Target, a UDP N-acetylglucosamine O-acyltransferase C-terminal domain-containing protein from flowering plants: MRALVKVGGKRLSSALSSLSSPYIRRFCSSLNSGSVHPSANVHPNAVLGQGVSIGPFCTVGSSAKVGNGCRLYPGSHIFGNTEVGERCVLLTGAIVGDDLPGRTVLGCDNVIGHHAVVGVKCQDLKYKSGDECFLDVGDNNDIREHTSIHRSSKSSDITAIGNNNLIMGSCHIAHDCKIGNNIIFANNTLLAGHVVVEIRSLRKAYQKIFMPADENSGDFEERISHVELHAELAHIPAVRSMVQSIRDSFEGKRRGICKFRHWNGS

Starting binder, a 118-residue nanobody: EVQLVESGGGLVQPGGSLRLSCTASGMDFSYISMGWYRQAPGNQRELAATIYDNGATYYADSVKGRFTISRDKNTVYLQMNSLKPEDTAVYYCHLRLIYGRAGVSEYWGQGTQVTVSS

Folding the sequences together gives this model.
């Protein structure tokens, strides 16, 4: 909708067509529920959705695509080949993406906290300069202040974060991690590369140990060993911790931890 | 099952031009990028140019302004102008597929030689 308003005797169509005018830019931004501050550096090739609000001293690079309703707080930046979904919020000092080859994608309704860095080059010493690296972040993630999330370490892999996660302050998610949905990381959680954190994986491991679907799945000890040797599950820290806790309960003298479960029947 | 067929290499004088092409065939996949890597004798393989599914492009500093990457469906082209002896290398077509957030698969052509010499 073009708001054609006559102000004084001057033709407003000329003033409205001039997006260089500070008054027209502010007025037009208000009509679209968004604004681009004059001291922001938004490249002409950047693609901004409707209702995008960009504060002072922000940078939005030439290959950026910013979804409808996003809000960039002062001094936040979007670098490189980066796509940000609808209604995301970048708080002061947040950085999303990197000018290096690759791609960073964030879904909708993510909040990137103060001075968080999401989608930058990994720290892996095997990274080769010029390799394309990738990060994919889903929807509804709350990534708190000073958290760092790195792209993959090589072009054959991706760092991936699912939906509805709370990543508390000062966390680090290294290259090639695979984070599921509905995960909460306490402050200062530091993941090394290639870590997989998945609620479903923990549940799957629990089910294999305590709730076998196949009557020929073996006894309790055999099922524990199967998880410990499982190609996908054995590498997951949460699964390893659960297995270790179960193993510790067999040592006896634990605070009421039973050495066996009723459904084991063996 | 994904296969990459490359063409367009050859011998050219400094200042000349070549156009490489690469056609992907195989299963019906969505892909993230197609592009060209190159490897000169004694050097590591390096990215020359890539084009992403959203149309964004990337060029190595050594080729920026002289090379142009483009895509038509499953075919990627590299227009190489103002060629220098330093551009002599085997050029490898590269395709990257993504399967949601589960992983990335990449595919390589067999390579096509580009030689720039007097």
């Amino acid at each position: 909708m073009r708001a054609l308003v006559k102000v004084g005797g001057k033709r407003l169509s000329s003033a409205l067509s001039s997006l260089s005018s500070p008054y027209i830019r502010r007025f037009c931004s208000s009509l679209n529920s968004g604004s681009v501050h004059p001291s922001a550096n938004v490249h002409p090739n950047a693609v901004l959705g409707q209702g995008v609000s960009i504060g002072p001293f922000c940078t939005v690079g030439s290959s950026a695509k910013v979804g409808n309703g996003c809000r960039l707080y002062p001094g936040s930046h979007i670098f490189g080949n980066t796509e940000v979904g609808e209604r995301c919020v970048l708080l002061t000092g947040a950085i999303v993406g990197d000018d290096l080859p690759g791609r960073t994608v964030l879904g909708c309704d993510n909040v990137i906290g103060h001075h968080a860095v999401v989608g930058v080059k990994c720290q892996d010493l095997k990274y080769k300069s010029g390799d394309e690296c990738f990060l994919d972040v889903g929807d509804n993630n709350d990534i708190r202040e000073h958290t760092s999330i790195h792209r993959s370490s090589k072009s054959s892999d991706i760092t991936a974060i699912g939906n509805n996660n709370l990543i508390m302050g000062s966390c680090h998610i290294a290259h090639d991690c695979k984070i599921g949905n509905n995960i909460i990381f306490a402050n200062n959680t530091l993941l090394a590369g290639h870590v997989v954190v998945e609620i479903r994986s923990l549940r799957k491991a629990y089910q294999k140990i305590f709730m076998p679907a196949d009557e020929n799945s073996g006894d309790f000890e055999e099922r524990i060993s199967h998880v410990e040797l499982h190609a996908e599950l054995a590498h997951i820290p949460a699964v390893r911790s659960m297995v270790q806790s179960i193993r510790d309960s067999f040592e006896g003298k634990r605070r009421g931890i039973c050495k066996f479960r009723h459904w084991n029947g063996s | 099952e994904v296969q990459l067929v490359e063409s367009g290499g050859g011998l050219v004088q400094p200042g000349g031009s070549l156009r490489l092409s690469c056609t992907a065939s195989g299963m019906d996949f969505s892909y993230i990028s197609m592009g060209w890597y190159r490897q000169a004798p004694g050097n590591q393989r390096e990215l020359a140019a890539t084009i992403y599914d959203n149309g964004a492009t990337y060029y190595a500093d050594s080729v920026k302004g002289r090379f142009t990457i483009s895509r038509d469906k499953n075919t990627v082209y590299l227009q190489m102008n103002s060629l220098k002896p330093e551009d002599t290398a085997v050029y490898y077509c590269h395709l990257r597929l993504i399967y949601g957030r589960a992983g990335v698969s990449e595919y390589w052509g067999q390579g096509t030689q580009v030689t720039v010499s007097s």

The site spans strands and loops of the target. The binder's CDR2 loop meets target N81 and P101 to R103, while CDR3 lies along target F134, D136 and S155 to I158. Framework and loop residues of the binder converge on target E132. Numbering is sequential along each chain, not by an antibody scheme. All structures and binding effects are computed and await experimental testing.

Each mutant is made from, and compared with, the best design so far, called the template.

## Mutant 1

With Y to N at position 52 and N to E at position 54, predicted binding goes down. In the template, binder Y52 hydrogen-bonds to target E132 and the G102 backbone, while binder N54 hydrogen-bonds to target N81 and rests against R103. The mutant has no reliable pose, and the effects of its mutations cannot be separated.

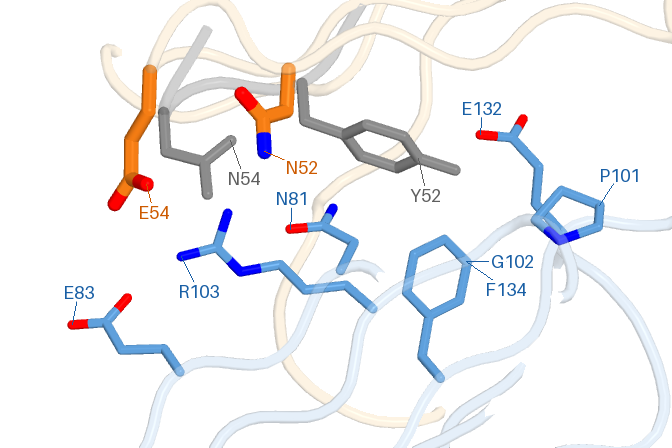
Y to N at 52 and N to E at 54, overlaid on the template pose, with old side chains gray, new ones orange and target residues, including N81, G102 and E132, blue. Each close-up shows one of several predicted models, with close polar atoms joined by dashes; the description keeps to bonds found in a majority of the models.

## Mutant 2

The binder with Y to L at position 52 and G to A at position 100 is expected to bind less avidly than the template. Leucine lacks the hydroxyl for tyrosine's hydrogen bonds, and binder G100 only grazes target D136. Where the new side chains sit is uncertain.

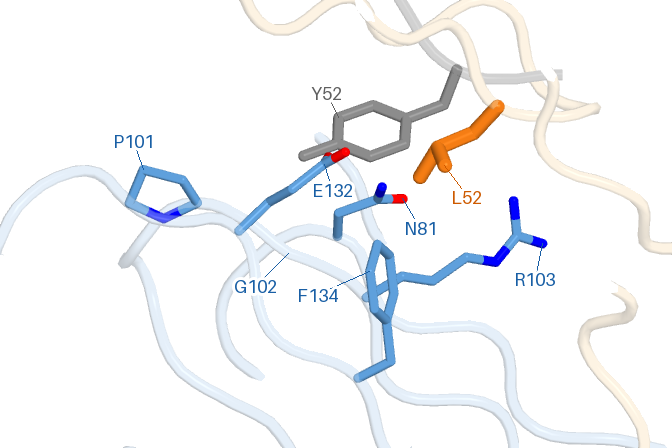
Y to L at 52, with target G102, R103 and E132.

## Mutant 3

With D to S at position 53 and G to P at position 100, the binder's modelled hold loosens. Serine cannot keep the salt bridge from binder D53 to target R103, and proline restricts a flexible point in CDR3. Either could contribute, but no dependable structure emerges.

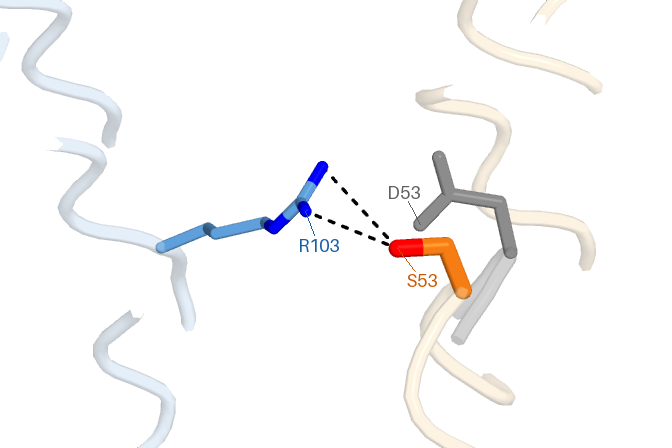
D to S at 53, with target R103.

## Mutant 4

Y to L at position 52, on its own, underperforms the template in predicted binding. The mutant cannot be placed confidently. Since leucine retains hydrophobic bulk, the loss suggests that target G102 and E132 are better served by tyrosine's flat ring and hydroxyl.

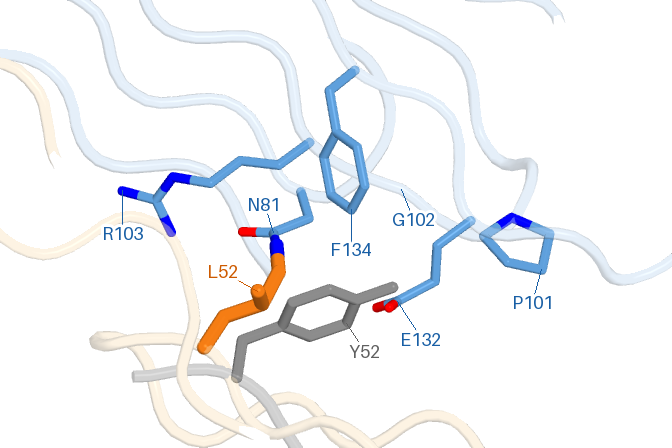
Y to L at 52, with target G102, E132 and F134.

## Mutant 5

Computed binding falls with Y to N at position 52 and A to Y at position 102. Asparagine is polar but probably too short to bridge target G102 and E132 as tyrosine does. Binder A102 only brushes target K178, and the contacts of its replacement are unresolved.

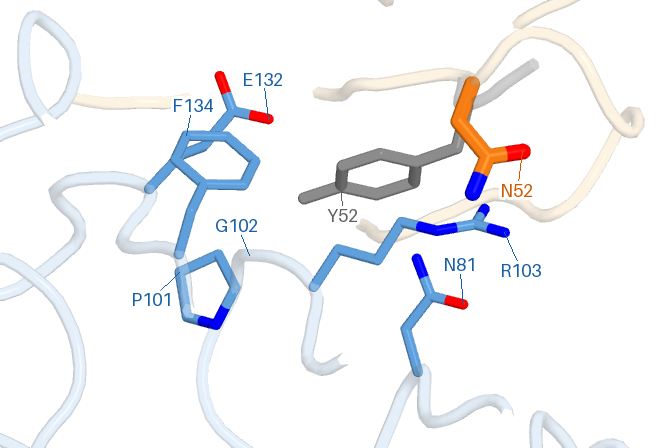
Y to N at 52, overlaid on the template pose near target G102 and E132.

## Mutant 6

A binder with S to R at position 33 and N to G at position 54 is predicted to bind less avidly than the template. Glycine removes the side chain that meets target N81 and R103. Arginine adds bulk and charge in CDR1, where serine scarcely reaches target E132. Without a trustworthy pose, the cause stays open.

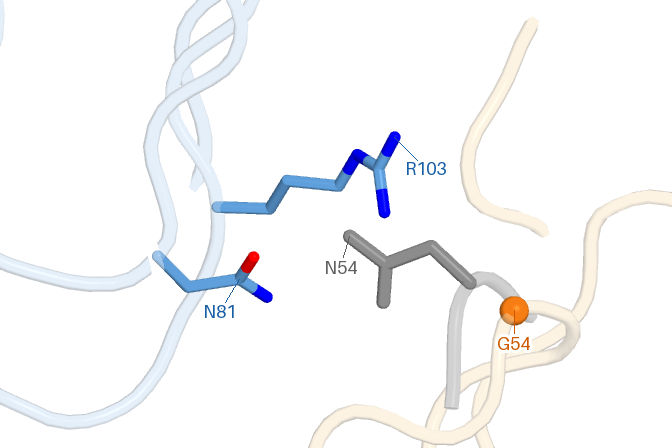
N to G at 54, overlaid on the template pose near target N81 and R103.

## Mutant 7

With V to K at position 104 and E to Q at position 106, the predicted grip slackens. Binder V104 lies against target S156, D157 and I158, and binder E106 hydrogen-bonds to target S155. The new arrangement is uncertain, but a long lysine or the more positive charge may suit this surface poorly.

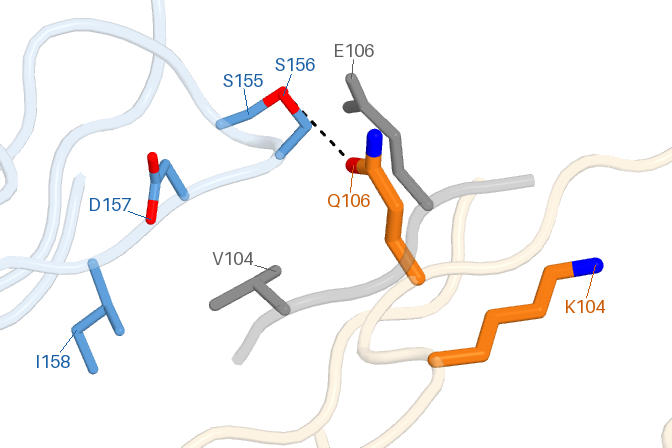
V to K at 104 and E to Q at 106, with target S155 to I158.

## Mutant 8

The pairing of Y to A at position 52 with A to Y at position 56 trails the template in computed binding. Binder A56 makes only glancing contact with target S63 and N81. A ring there apparently does not make up for the one removed at 52, although no reliable pose shows why.

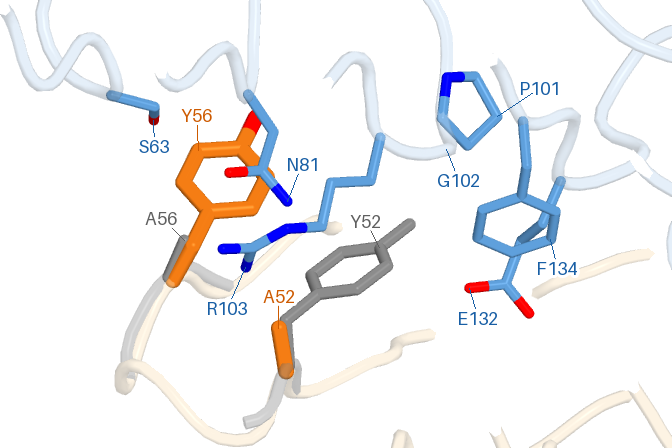
Y to A at 52 and A to Y at 56, overlaid on the template pose near target S63, N81 and E132.

## Mutant 9

Predicted binding drops with Y to L at position 52 and N to Y at position 54. The binder gives up both the hydroxyl facing target E132 and the amide facing target N81, and its placement is unclear. The leucine, already unfavorable alone, may be explanation enough.

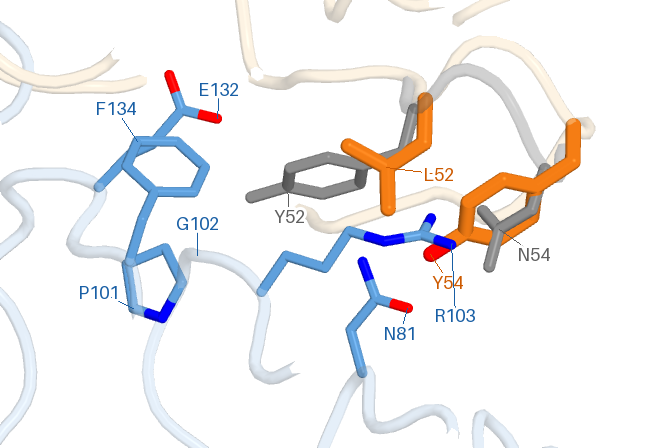
Y to L at 52 and N to Y at 54, overlaid on the template pose near target N81, R103 and E132.

## Mutant 10

The binder with Y to M at position 58 is expected to bind less tightly than the template. Binder Y58 sits against target P101. Aromatic rings stack well on proline, and flexible methionine may be a poor substitute, though its contacts cannot be assigned.

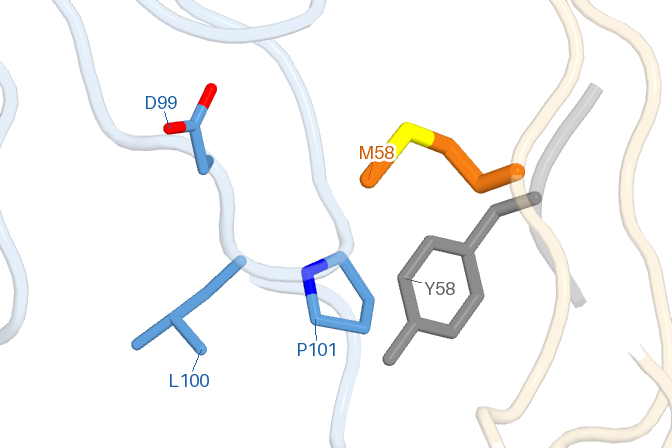
Y to M at 58, with target D99, L100 and P101.

## Mutant 11

With I to L at position 32 and Y to I at position 58, the computed hold weakens. Binder I32 lies at the fringe of target R103 and F134. The pose is again uncertain; losing the ring against target P101 would fit the methionine result, but position 32 may also contribute.

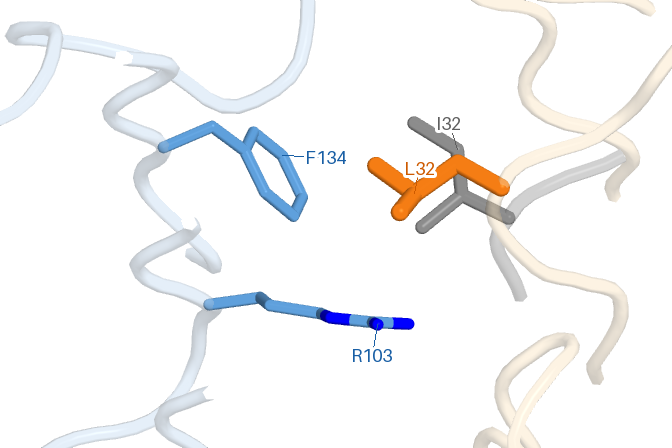
I to L at 32, with target R103 and F134.

## Mutant 12

The combination of A to T at position 56 and I to R at position 98 outperforms the template in predicted binding. Binder T56 now packs against target N81, while position 98 trades contact with target I158 for a salt bridge to D136. Binder I32 and A102 also settle against target F134 and K178, respectively. Charge pairing and closer packing are both plausible causes, and this mutant becomes the template.

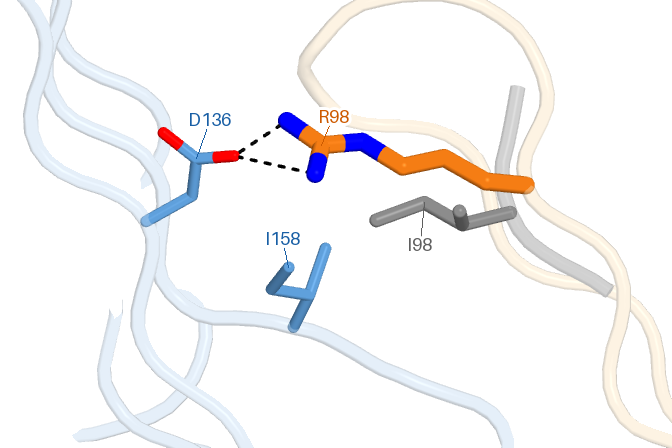
I to R at 98, with target D136 and I158.

## Mutant 13

With Y to I at position 52, predicted binding falls sharply. In this template, binder Y52 keeps its hydrogen bonds and also rests against target R103 and F134. Isoleucine yields no credible pose and, like every other replacement tried here, lacks both ring and hydroxyl.

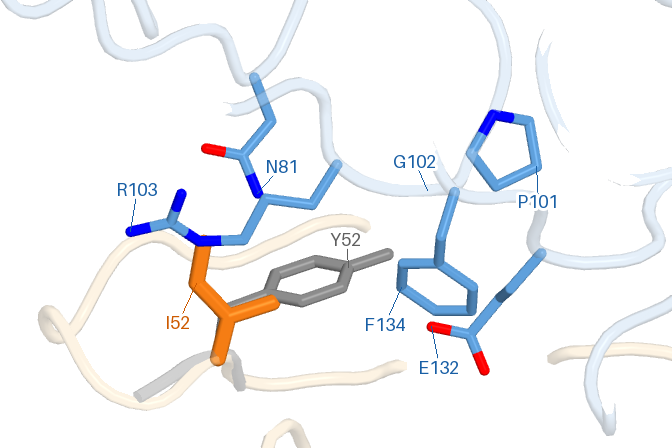
Y to I at 52, overlaid on the template pose near target G102, E132 and F134.

## Mutant 14

The binder with S to N at position 33 is predicted to bind far more avidly than the template. Position 33 merely exchanges a faint contact with target E132 for one with F134. Packing is lost between binder I32 and target F134, and between binder Y52 and target R103. These contacts do not explain the gain. The mutation is carried forward.

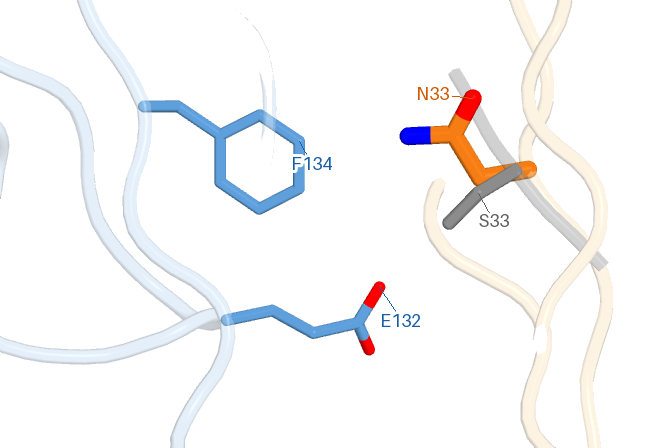
S to N at 33, with target E132 and F134.

## Mutant 15

With T to N at position 56 and A to Y at position 102, the modelled hold tightens. Where threonine only packed against target N81, binder N56 hydrogen-bonds to it and to the target S63 backbone. Binder Y102 keeps contact with target K178, reaches A160 and hydrogen-bonds to E198. Elsewhere, binder N54 and R98 gain contact with target K65 and I158, respectively, while binder R101 loses its salt bridge to target D136 and its contact with A160.

Both mutations are kept, and neither can be credited alone. Y102 also appears in mutant 5, suggesting that the decline there reflects the loss of Y52 or the different template.

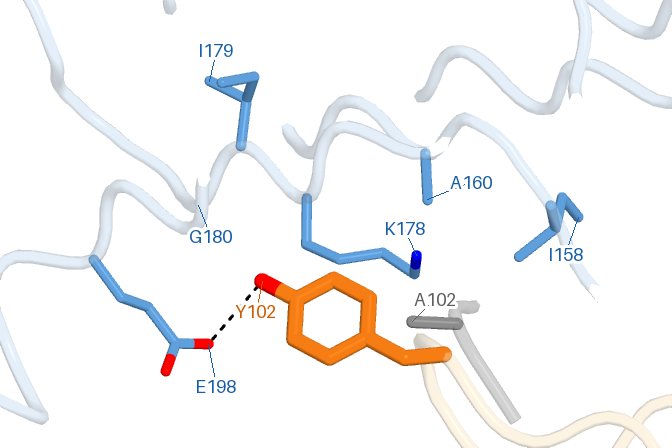
A to Y at 102, with target A160, K178 and E198.

## The resulting design

The best design is mutant 15, which carries N33, N56, R98 and Y102, has a confidently modelled interface and is predicted to bind far better than the start: EVQLVESGGGLVQPGGSLRLSCTASGMDFSYINMGWYRQAPGNQRELAATIYDNGNTYYADSVKGRFTISRDKNTVYLQMNSLKPEDTAVYYCHLRLRYGRYGVSEYWGQGTQVTVSS

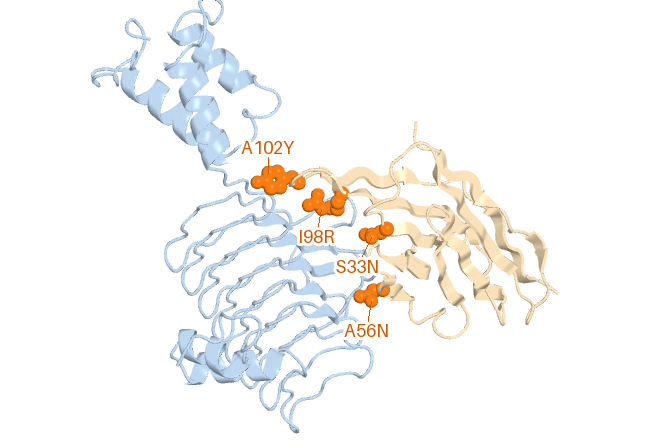
The final complex, with the target pale blue, the binder pale orange and side chains that differ from the start as orange spheres.

The predictions favor tyrosine at binder position 52, spanning target G102 and E132, and at 58, against target P101. Asparagine at 33 is strongly favored for unclear reasons. Paired mutations support arginine at 98 facing target D136, an amide at 56 beside target S63 and N81, and tyrosine at 102 reaching target E198.

Binder Y37, L47 and R96 also carry the modelled interface but are untested. Binder D53, N54, V104 and E106 appear worth keeping, although each is changed only alongside another mutation. The clearest thing to avoid, by these predictions, is replacing the tyrosine at 52 or 58 with a nonaromatic side chain.